The target is the RNA polymerase sigma factor 70 region 4 type 2 domain-containing protein from Niabella.

Target sequence: MYKRLEISWTGIAIGDKDAYSNAYRKLYERFYNYGVKLVQDSGLVEDVIQEVLMMLWTNREGLPSIKNPDGYYYVLFRRALSKRAEALAKTRSLDTAGFDPEFPADVFMIRRETDTAVREKLITAINTLSPRQREALFLRFYEGFSYEETAAILGISVKATYKLMARSLLTLRDKVSVPLVYIFFLLKENFC

Starting minibinder sequence: EEEEEEEELYLELLKVFAEDVYKGRSKKEDAIEELKKQGIPMTKSLYDRFLDFIYEFYKKNNQ

Predicted structure:
């Protein structure tokens, strides 16, 4: 939808190193921001980012056959991060093993023009969502992925993604006590 | 059948908006505009389904 990365995928595909350098910087920032919300190990997140970006360069000649490169590499990043995090949890055998994704309210930048009471209720409501619900909201509204792209990144069906989103929006509406169309307005405006 | 399956994707979102319209929280036109912005193809069929949900809320809560 919006906030697509301004990346020359065609430039990367033909070996343009400046195009790749620009993409590296932008994707690193975006993947880091997303990854640290999923895993509380910034070193692990950075290792996975480097792995995915190396794959982007190595496999660049396949880029023209990829319909949605942005979403495709988010799927690769999300999958690789989960795999690494699960492997790490196994080797540590900790009672607190696993990763506990958190999407604190400050991830959703709320415009200061928004009514303070409404803003505070929205932030509180977002924090009451399940981790999967918050991840879906983040991908849909912060990253600007379509429902189909969000479904692919989450690893669930498109139908399940619509259901997850509908339930998330219901929770936000009930907690904030405002019309649903206003919830959409707040979410879209606060990620500009 | 393929068309019917695609329509099923949108029903949960249609229901949530329909409830708001039923309760007077938003105008029907505003809800439709936002559904379109969300990428839902508001065809005649989906519009009719949307209206049906609104009327179903009315019937359910007035019996």
């Amino acid at each position: 939808m919006y906030k697509r990365l301004e990346i020359s995928w065609t430039g990367i595909a033909i070996g343009d190193k400046d195009a790749y350098s620009n993409a590296y910087r932008k994707l690193y920032e975006r993947f880091y921001n997303y990854g640290v919300k999923l895993v509380q190990d910034s070193g692990l997140v950075e290792d996975v980012i480097q792995e995915v970006l190396m794959m982007l360069w190595t496999n660049r000649e396949g880029l023209p056959s990829i319909k949605n490169p942005d979403g495709y590499y988010y799927v690769l990043f999300r999958r690789a991060l989960s795999k690494r995090a699960e492997a790490l949890a196994k080797t540590r055998s900790l009672d607190t093993a696993g990763f506990d994704p958190e999407f604190p309210a400050d991830v959703f930048m709320i415009r200061r023009e928004t009514d303070t009471a409404v803003r505070e209720k929205l932030i509180t409501a977002i924090n009451t969502l399940s981790p999967r619900q918050r991840e879906a909201l983040f991908l849909r509204f912060y990253e600007g992925f379509s429902y189909e792209e969000t479904a692919a990144i989450l690893g669930i069906s498109v139908k399940a993604t619509y259901k997850l989103m509908a339930r998330s929006l219901l929770t936000l509406r009930d907690k904030v006590s405002v019309p649903l169309v206003y919830i959409f307005f707040l979410l879209k405006e606060n990620f500009c | 059948e393929e068309e019917e399956e695609e329509e099923e994707l949108y029903l949960e979102l249609l229901k949530v908006f329909a409830e708001d319209v039923y309760k007077g929280r938003s105008k029907k036109e505003d809800a439709i505009e936002e559904l379109k912005k969300q990428g839902i193809p508001m065809t005649k069929s989906l519009y009719d389904r949307f209206l049906d949900f609104i009327y179903e809320f009315y019937k359910k809560n007035n019996q």

Every structure and binding outcome described here is a computational prediction, not a measurement.

## L13E and D20N

The starting design has no reliably modelled position on the target, so L13 and D20, in its first helix, have no known partners. What happens when L13E adds a negative charge and D20N removes one?

The pair is computed to be unfavorable. This variant finds no clear position either, so contacts cannot explain the result. The starting design remains the current lead.

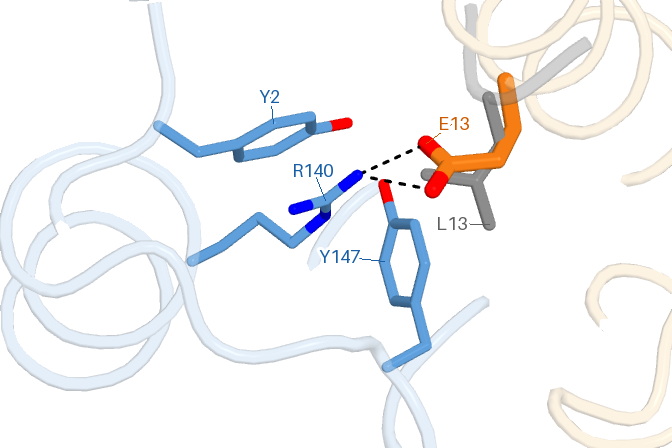
L13E near target Y2, R140 and Y147, with the old binder laid onto the new pose; the old side chain is gray, the new one orange and target residues blue. Dashes in these pictures mark polar contacts in a single prediction; some don't hold up in repeat predictions, and the text doesn't count them.

## V16L and D20E

V16L and D20E each add one carbon to a first-helix residue with no established partner. Can such modest replacements matter?

They are predicted to be advantageous, and the variant becomes the current lead. The binder now has a defined position, with L16 against target L170 and L180. Binder E20 forms a salt bridge with target R173, rests on target L180 and hydrogen-bonds to its backbone. Extra reach probably lets the side chains meet suitable partners, although neither replacement can be credited alone.

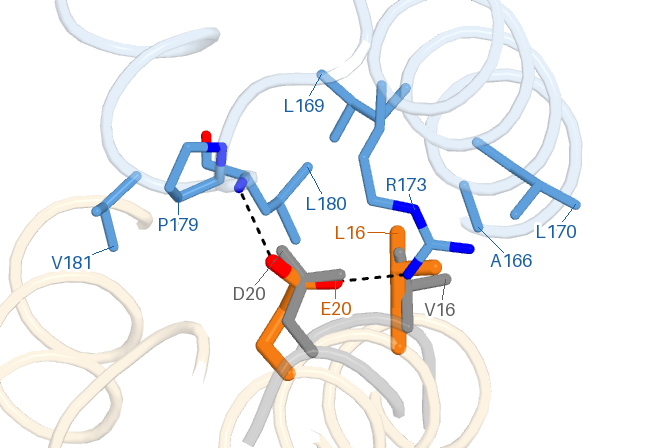
V16L and D20E with target A166, L169, L170, R173, P179, L180 and V181.

## L9F and E19F

In the binder's first helix, L9 lies against target V158, K159 and Y162, while E19 pairs with target R173. How does the interface take the aromatic rings of L9F and E19F?

The prediction is that they are severely damaging. The binder can no longer be placed with confidence. Phenylalanine cannot replace the salt bridge at position 19 and may crowd position 9; either could be responsible.

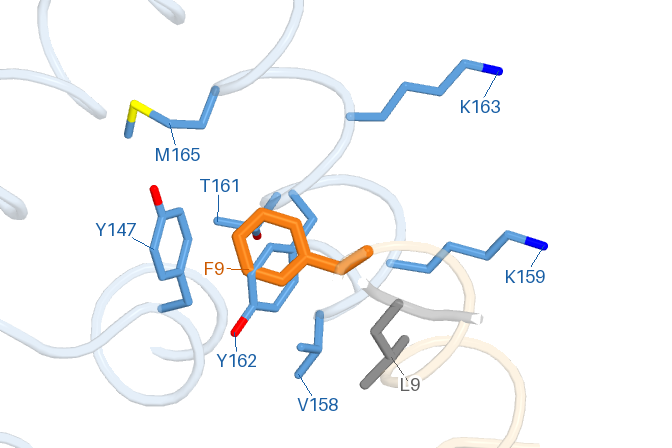
L9F, laid onto the earlier design's pose, with target Y147, V158, K159, Y162 and neighbors.

## F17I

Binder F17, also in the first helix, contacts target L180 and F184. Is the smaller, still hydrophobic side chain of F17I a better match?

This replacement is computed to be unfavorable, and the binder's position becomes uncertain. Isoleucine may be too short to span the two target residues as the ring does.

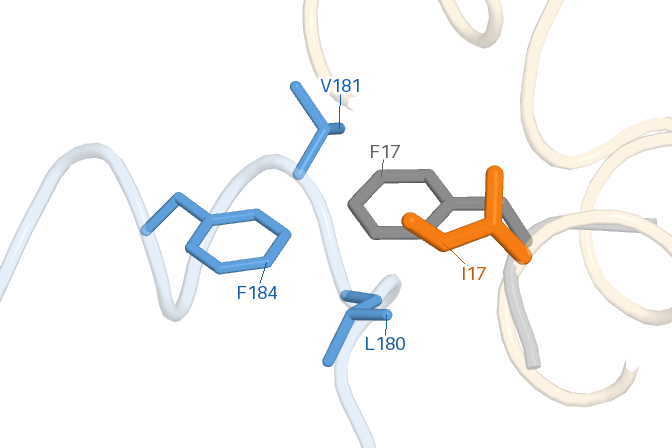
F17I with target L180, V181 and F184.

## E19Y and Q38K

Binder E19 forms a salt bridge with target R173. In the binder's second helix, Q38 hydrogen-bonds to target R140 and Y147 and lies against Y147 and F184. What follows from combining E19Y and Q38K?

Together they are predicted to be highly damaging, leaving no dependable binding arrangement. Tyrosine removes the charge that complements target R173, and lysine could be repelled by target R140, but the two effects cannot be separated.

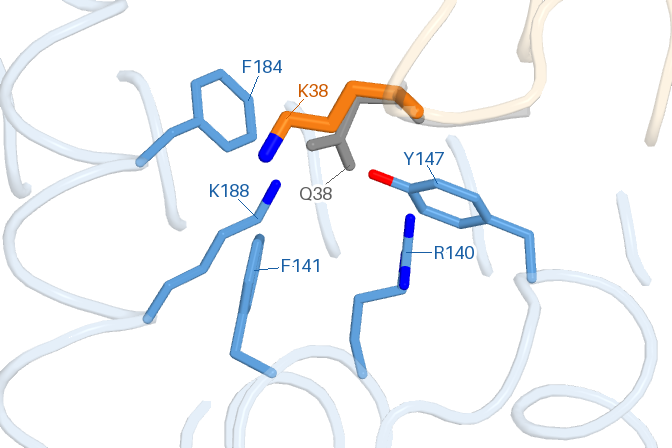
Q38K, laid onto the earlier design's pose, with target R140, F141, Y147, F184 and K188.

## L13M

From the middle of the first helix, binder L13 touches target Y147, Y162 and A166. Does this spot suit the unbranched side chain of L13M?

The replacement is computed to be favorable and joins the current lead. M13 contacts target A166 and L169. Elsewhere, binder E12 gains a salt bridge with target R167 and binder I40 meets target Y162, while binder E34 loses its salt bridge with target K188. Methionine's flexibility may let the helix settle more comfortably along the target.

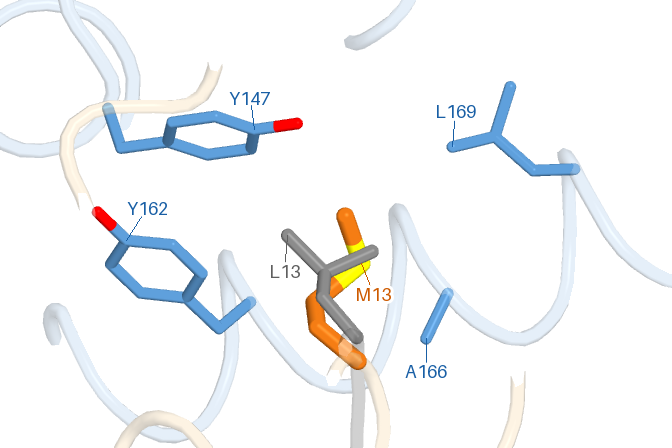
L13M with target Y147, Y162, A166 and L169.

## F17Y

Binder F17 still rests on target L180 and F184. What if F17Y keeps the ring and adds a hydroxyl?

The variant is predicted to be damaging. Y17 touches the same two residues, binder M13 gains target M165, and binder E34 loses its packing against target F184. These shifts offer no clear explanation, though a polar hydroxyl may be costly in such nonpolar surroundings.

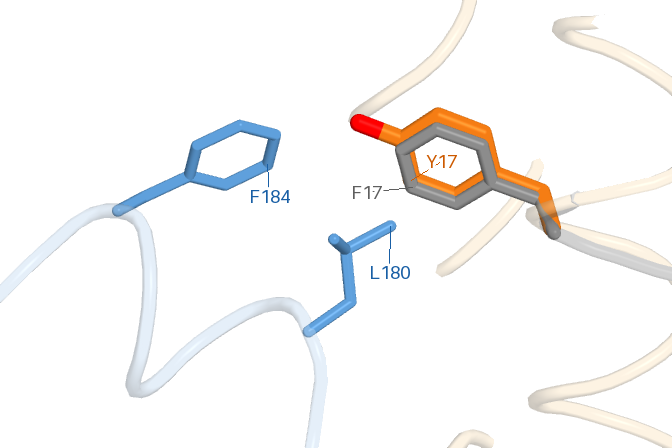
F17Y with target L180 and F184.

## S26M and D30Q

Neither S26, in the binder loop after the first helix, nor D30, in the second helix, touches the target consistently. Do S26M and D30Q make a difference?

They do: the pair is computed to be favorable, and both enter the current lead. M26 reaches target L180 and V181, while Q30 only grazes V181. Binder M13 gains target M165, although packing is lost between binder E34 and target F184 and between binder Q38 and target Y147. Wider coverage of the hydrophobic patch is a plausible reason, but removing the charge at position 30 may also contribute.

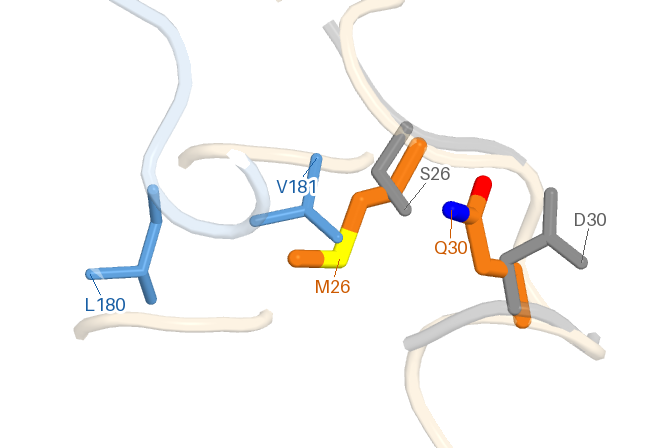
S26M and D30Q with target L180 and V181.

## L9Q

Binder L9 now sits against target V158 and K159. How does L9Q, which exchanges a hydrocarbon tip for an amide, fare?

Glutamine is predicted to be advantageous, making this variant the current lead. Q9 lies along target K159 and hydrogen-bonds to its backbone. Binder E5 gains a salt bridge with the same lysine, and binder Q38 again packs against target Y147. The amide probably helps by adding a hydrogen bond that leucine's side chain cannot make.

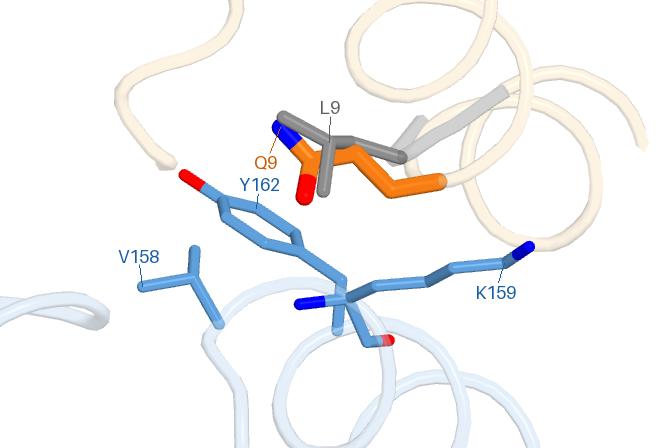
L9Q with target V158, K159 and Y162.

## E34I

Binder E34, in the second helix, makes only glancing contact with target F184. What does E34I achieve by offering that ring a hydrophobic neighbor?

It is predicted to be tolerated, with no clear gain, and is not kept. I34 does pack against target F184, but binder M26 loses target L180 and binder E5 loses its salt bridge with target K159. The gain and losses may cancel.

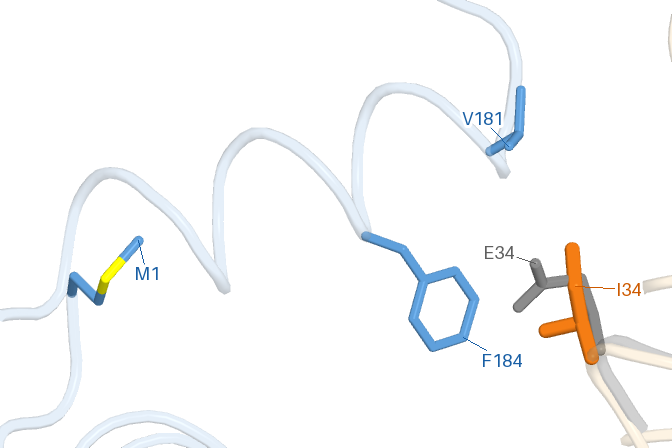
E34I with target M1, V181 and F184.

## L16F

Binder L16 nestles among target L169, L170 and L180. Would the larger side chain of L16F suit this leucine cluster?

The result is computed to be strongly unfavorable, and the binder has no reliable placement. A rigid ring is probably too bulky for a space that accommodates leucine.

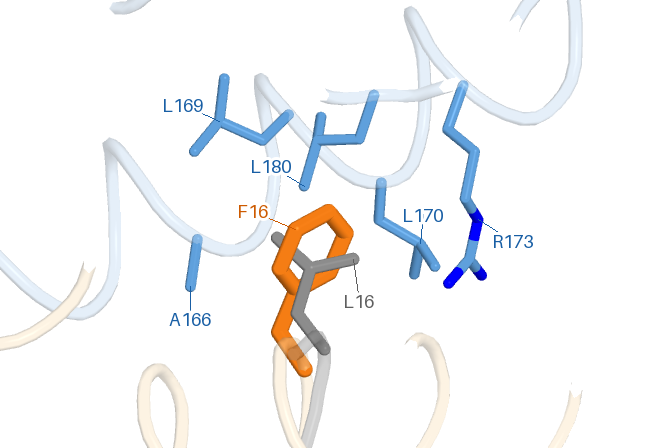
L16F with target A166, L169, L170, R173 and L180.

## E33K

Binder E33, in the second helix, has no persistent target partner. Does reversing its charge with E33K matter?

The effect is computed to be essentially neutral, and the current lead is unchanged. K33 also lacks a steady partner, which likely explains the indifference. The salt bridge from binder E5 to target K159 disappears, suggesting that it contributes little.

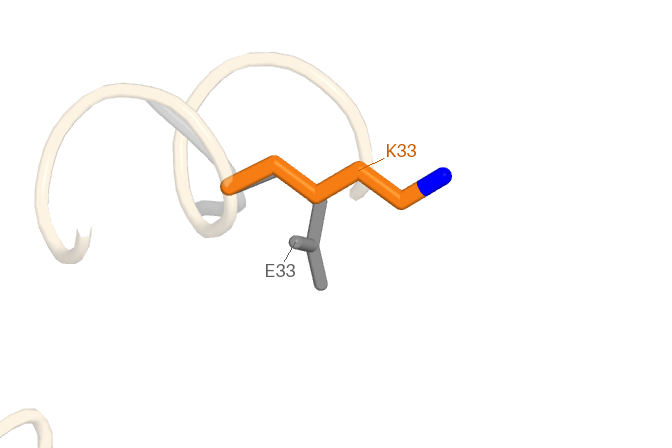
E33K, with no target residue close enough to be drawn.

## Q38L

Binder Q38 packs against target Y147 and hydrogen-bonds to it, while its backbone bonds to target Y162. Can Q38L serve among these aromatic residues?

Leucine here is predicted to be very damaging. L38 touches target Y147 and F184, but both hydrogen bonds are gone. Target K159 also loses its salt bridge with binder E5 and its backbone bond with binder Q9. Glutamine's polar tip seems to position the binder in a way that nonpolar contact cannot.

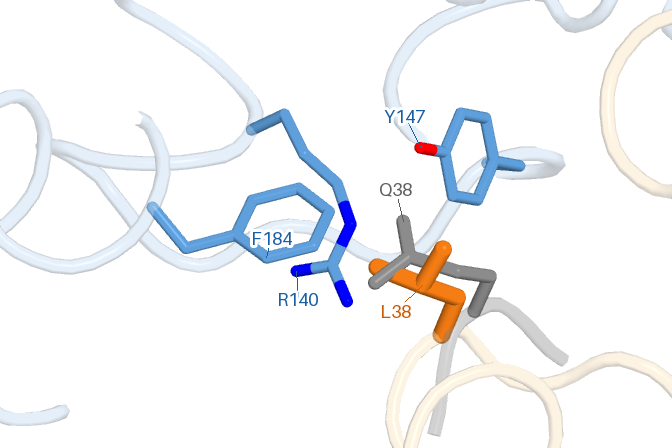
Q38L with target R140, Y147 and F184.

## Q9S and F17I

Binder Q9 touches target K159 and bonds to its backbone, while binder F17 covers target L180 and F184. What happens when Q9S and F17I shorten both?

This variant is computed to be unfavorable. S9 touches target K159 without the hydrogen bond, and I17 scarcely reaches target L180. Binder E34 gains packing against target F184, and binder E5 loses its salt bridge. Both side chains may be too short, but F17I was already unfavorable in an earlier lead, so serine's share is unknown.

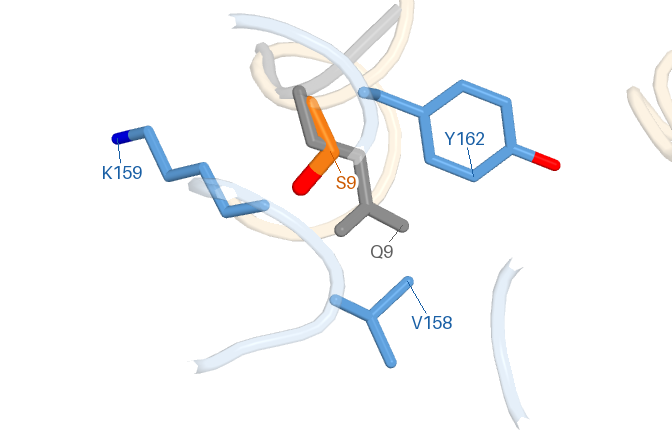
Q9S with target V158, K159 and Y162.

## E33K and E34I

Binder E33 has no steady partner, and its neighbor E34 just brushes target F184. Do E33K and E34I behave differently when combined?

Like each alone, the pair is predicted to be tolerated without benefit, so neither is kept. K33 stays free, I34 packs against target F184, and binder E5 and M26 lose their respective links to target K159 and L180. This repeats the E34I pattern, suggesting that position 33 adds little.

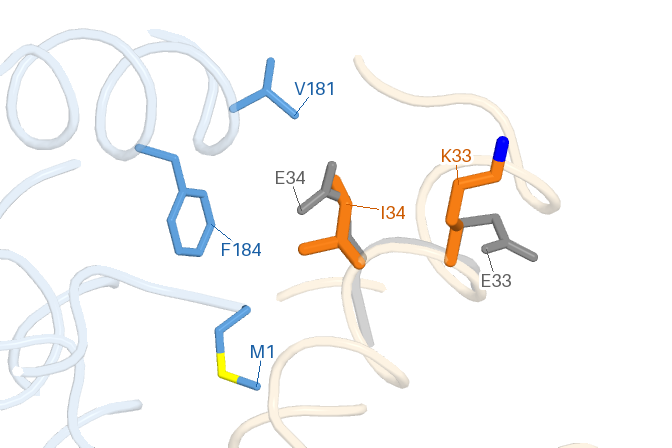
E34I and E33K with target M1, V181 and F184.

## Q9D

Binder Q9 lies against target K159 and bonds to its backbone. Would Q9D do better by placing a negative charge beside this lysine?

Aspartate is computed to be unfavorable. D9 still touches target K159 but forms no salt bridge with it, and both the backbone hydrogen bond and binder E5's salt bridge are lost. Glutamine's length and ability to donate a hydrogen bond probably matter more here than an opposite charge.

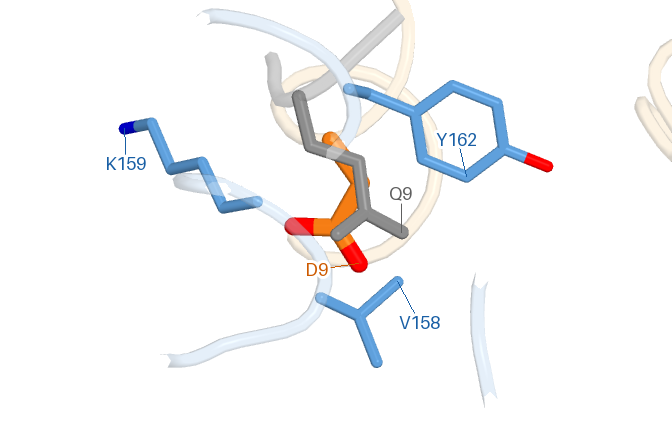
Q9D with target V158, K159 and Y162.

## Q9D and M26I

Binder M26 stretches from its loop to target L180 and V181, and binder Q9 bonds to the backbone of target K159. What happens when M26I accompanies Q9D?

The combination is predicted to be severely damaging. D9 again touches target K159 without the hydrogen bond, I26 merely skims target V181, and binder L16 loses target L169. Since the setback exceeds that of Q9D alone, the shorter, branched isoleucine probably adds a cost of its own.

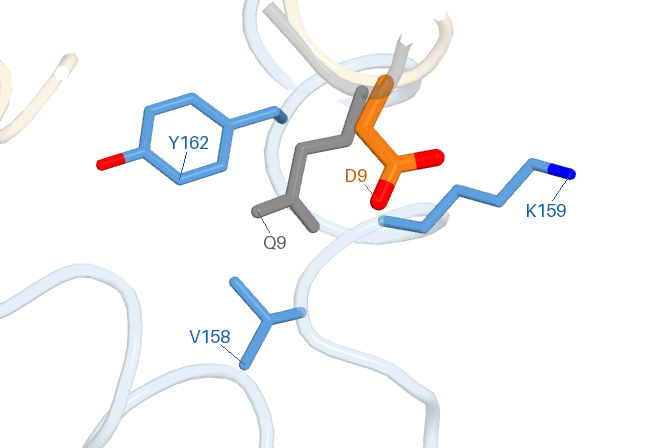
Q9D in the double variant, with target V158, K159 and Y162.

## What the target wants

The best design is the lead established by L9Q, carrying L9Q, L13M, V16L, D20E, S26M and D30Q. It is computed to be far more favorable than the start, and its interface is predicted with confidence.

Final sequence: EEEEEEEEQYLEMLKLFAEEVYKGRMKKEQAIEELKKQGIPMTKSLYDRFLDFIYEFYKKNNQ

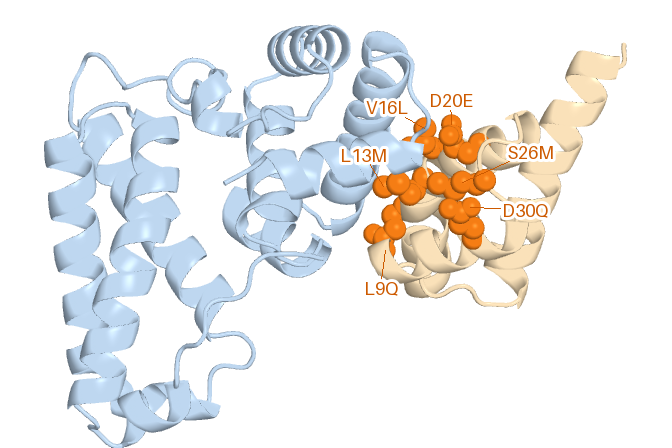
The final complex, with the target pale blue, the binder pale orange and side chains that differ from the start as orange spheres.

The predictions favor a hydrophobic center with closely matched shapes. Binder M13 lies on target M165, A166 and L169; binder L16 fits among target L169, L170 and L180; and binder F17 covers target L180 and F184. From the loop, binder M26 extends this surface to target V181.

Around that center, they favor long polar side chains. Binder E8 and E12 pair with target K159 and R167, respectively, and binder E19 and E20 with target R173. Glutamines at binder positions 9 and 38 supply hydrogen bonds to the target's K159 backbone and to its Y147.

On the binder, the predictions argue against phenylalanine at 16, isoleucine or tyrosine at 17, aspartate at 9, leucine at 38 and probably isoleucine at 26. Aromatic residues at 19 are suspect, though tested only alongside other replacements. Positions 33 and 34 accept the replacements tried, with no predicted gain.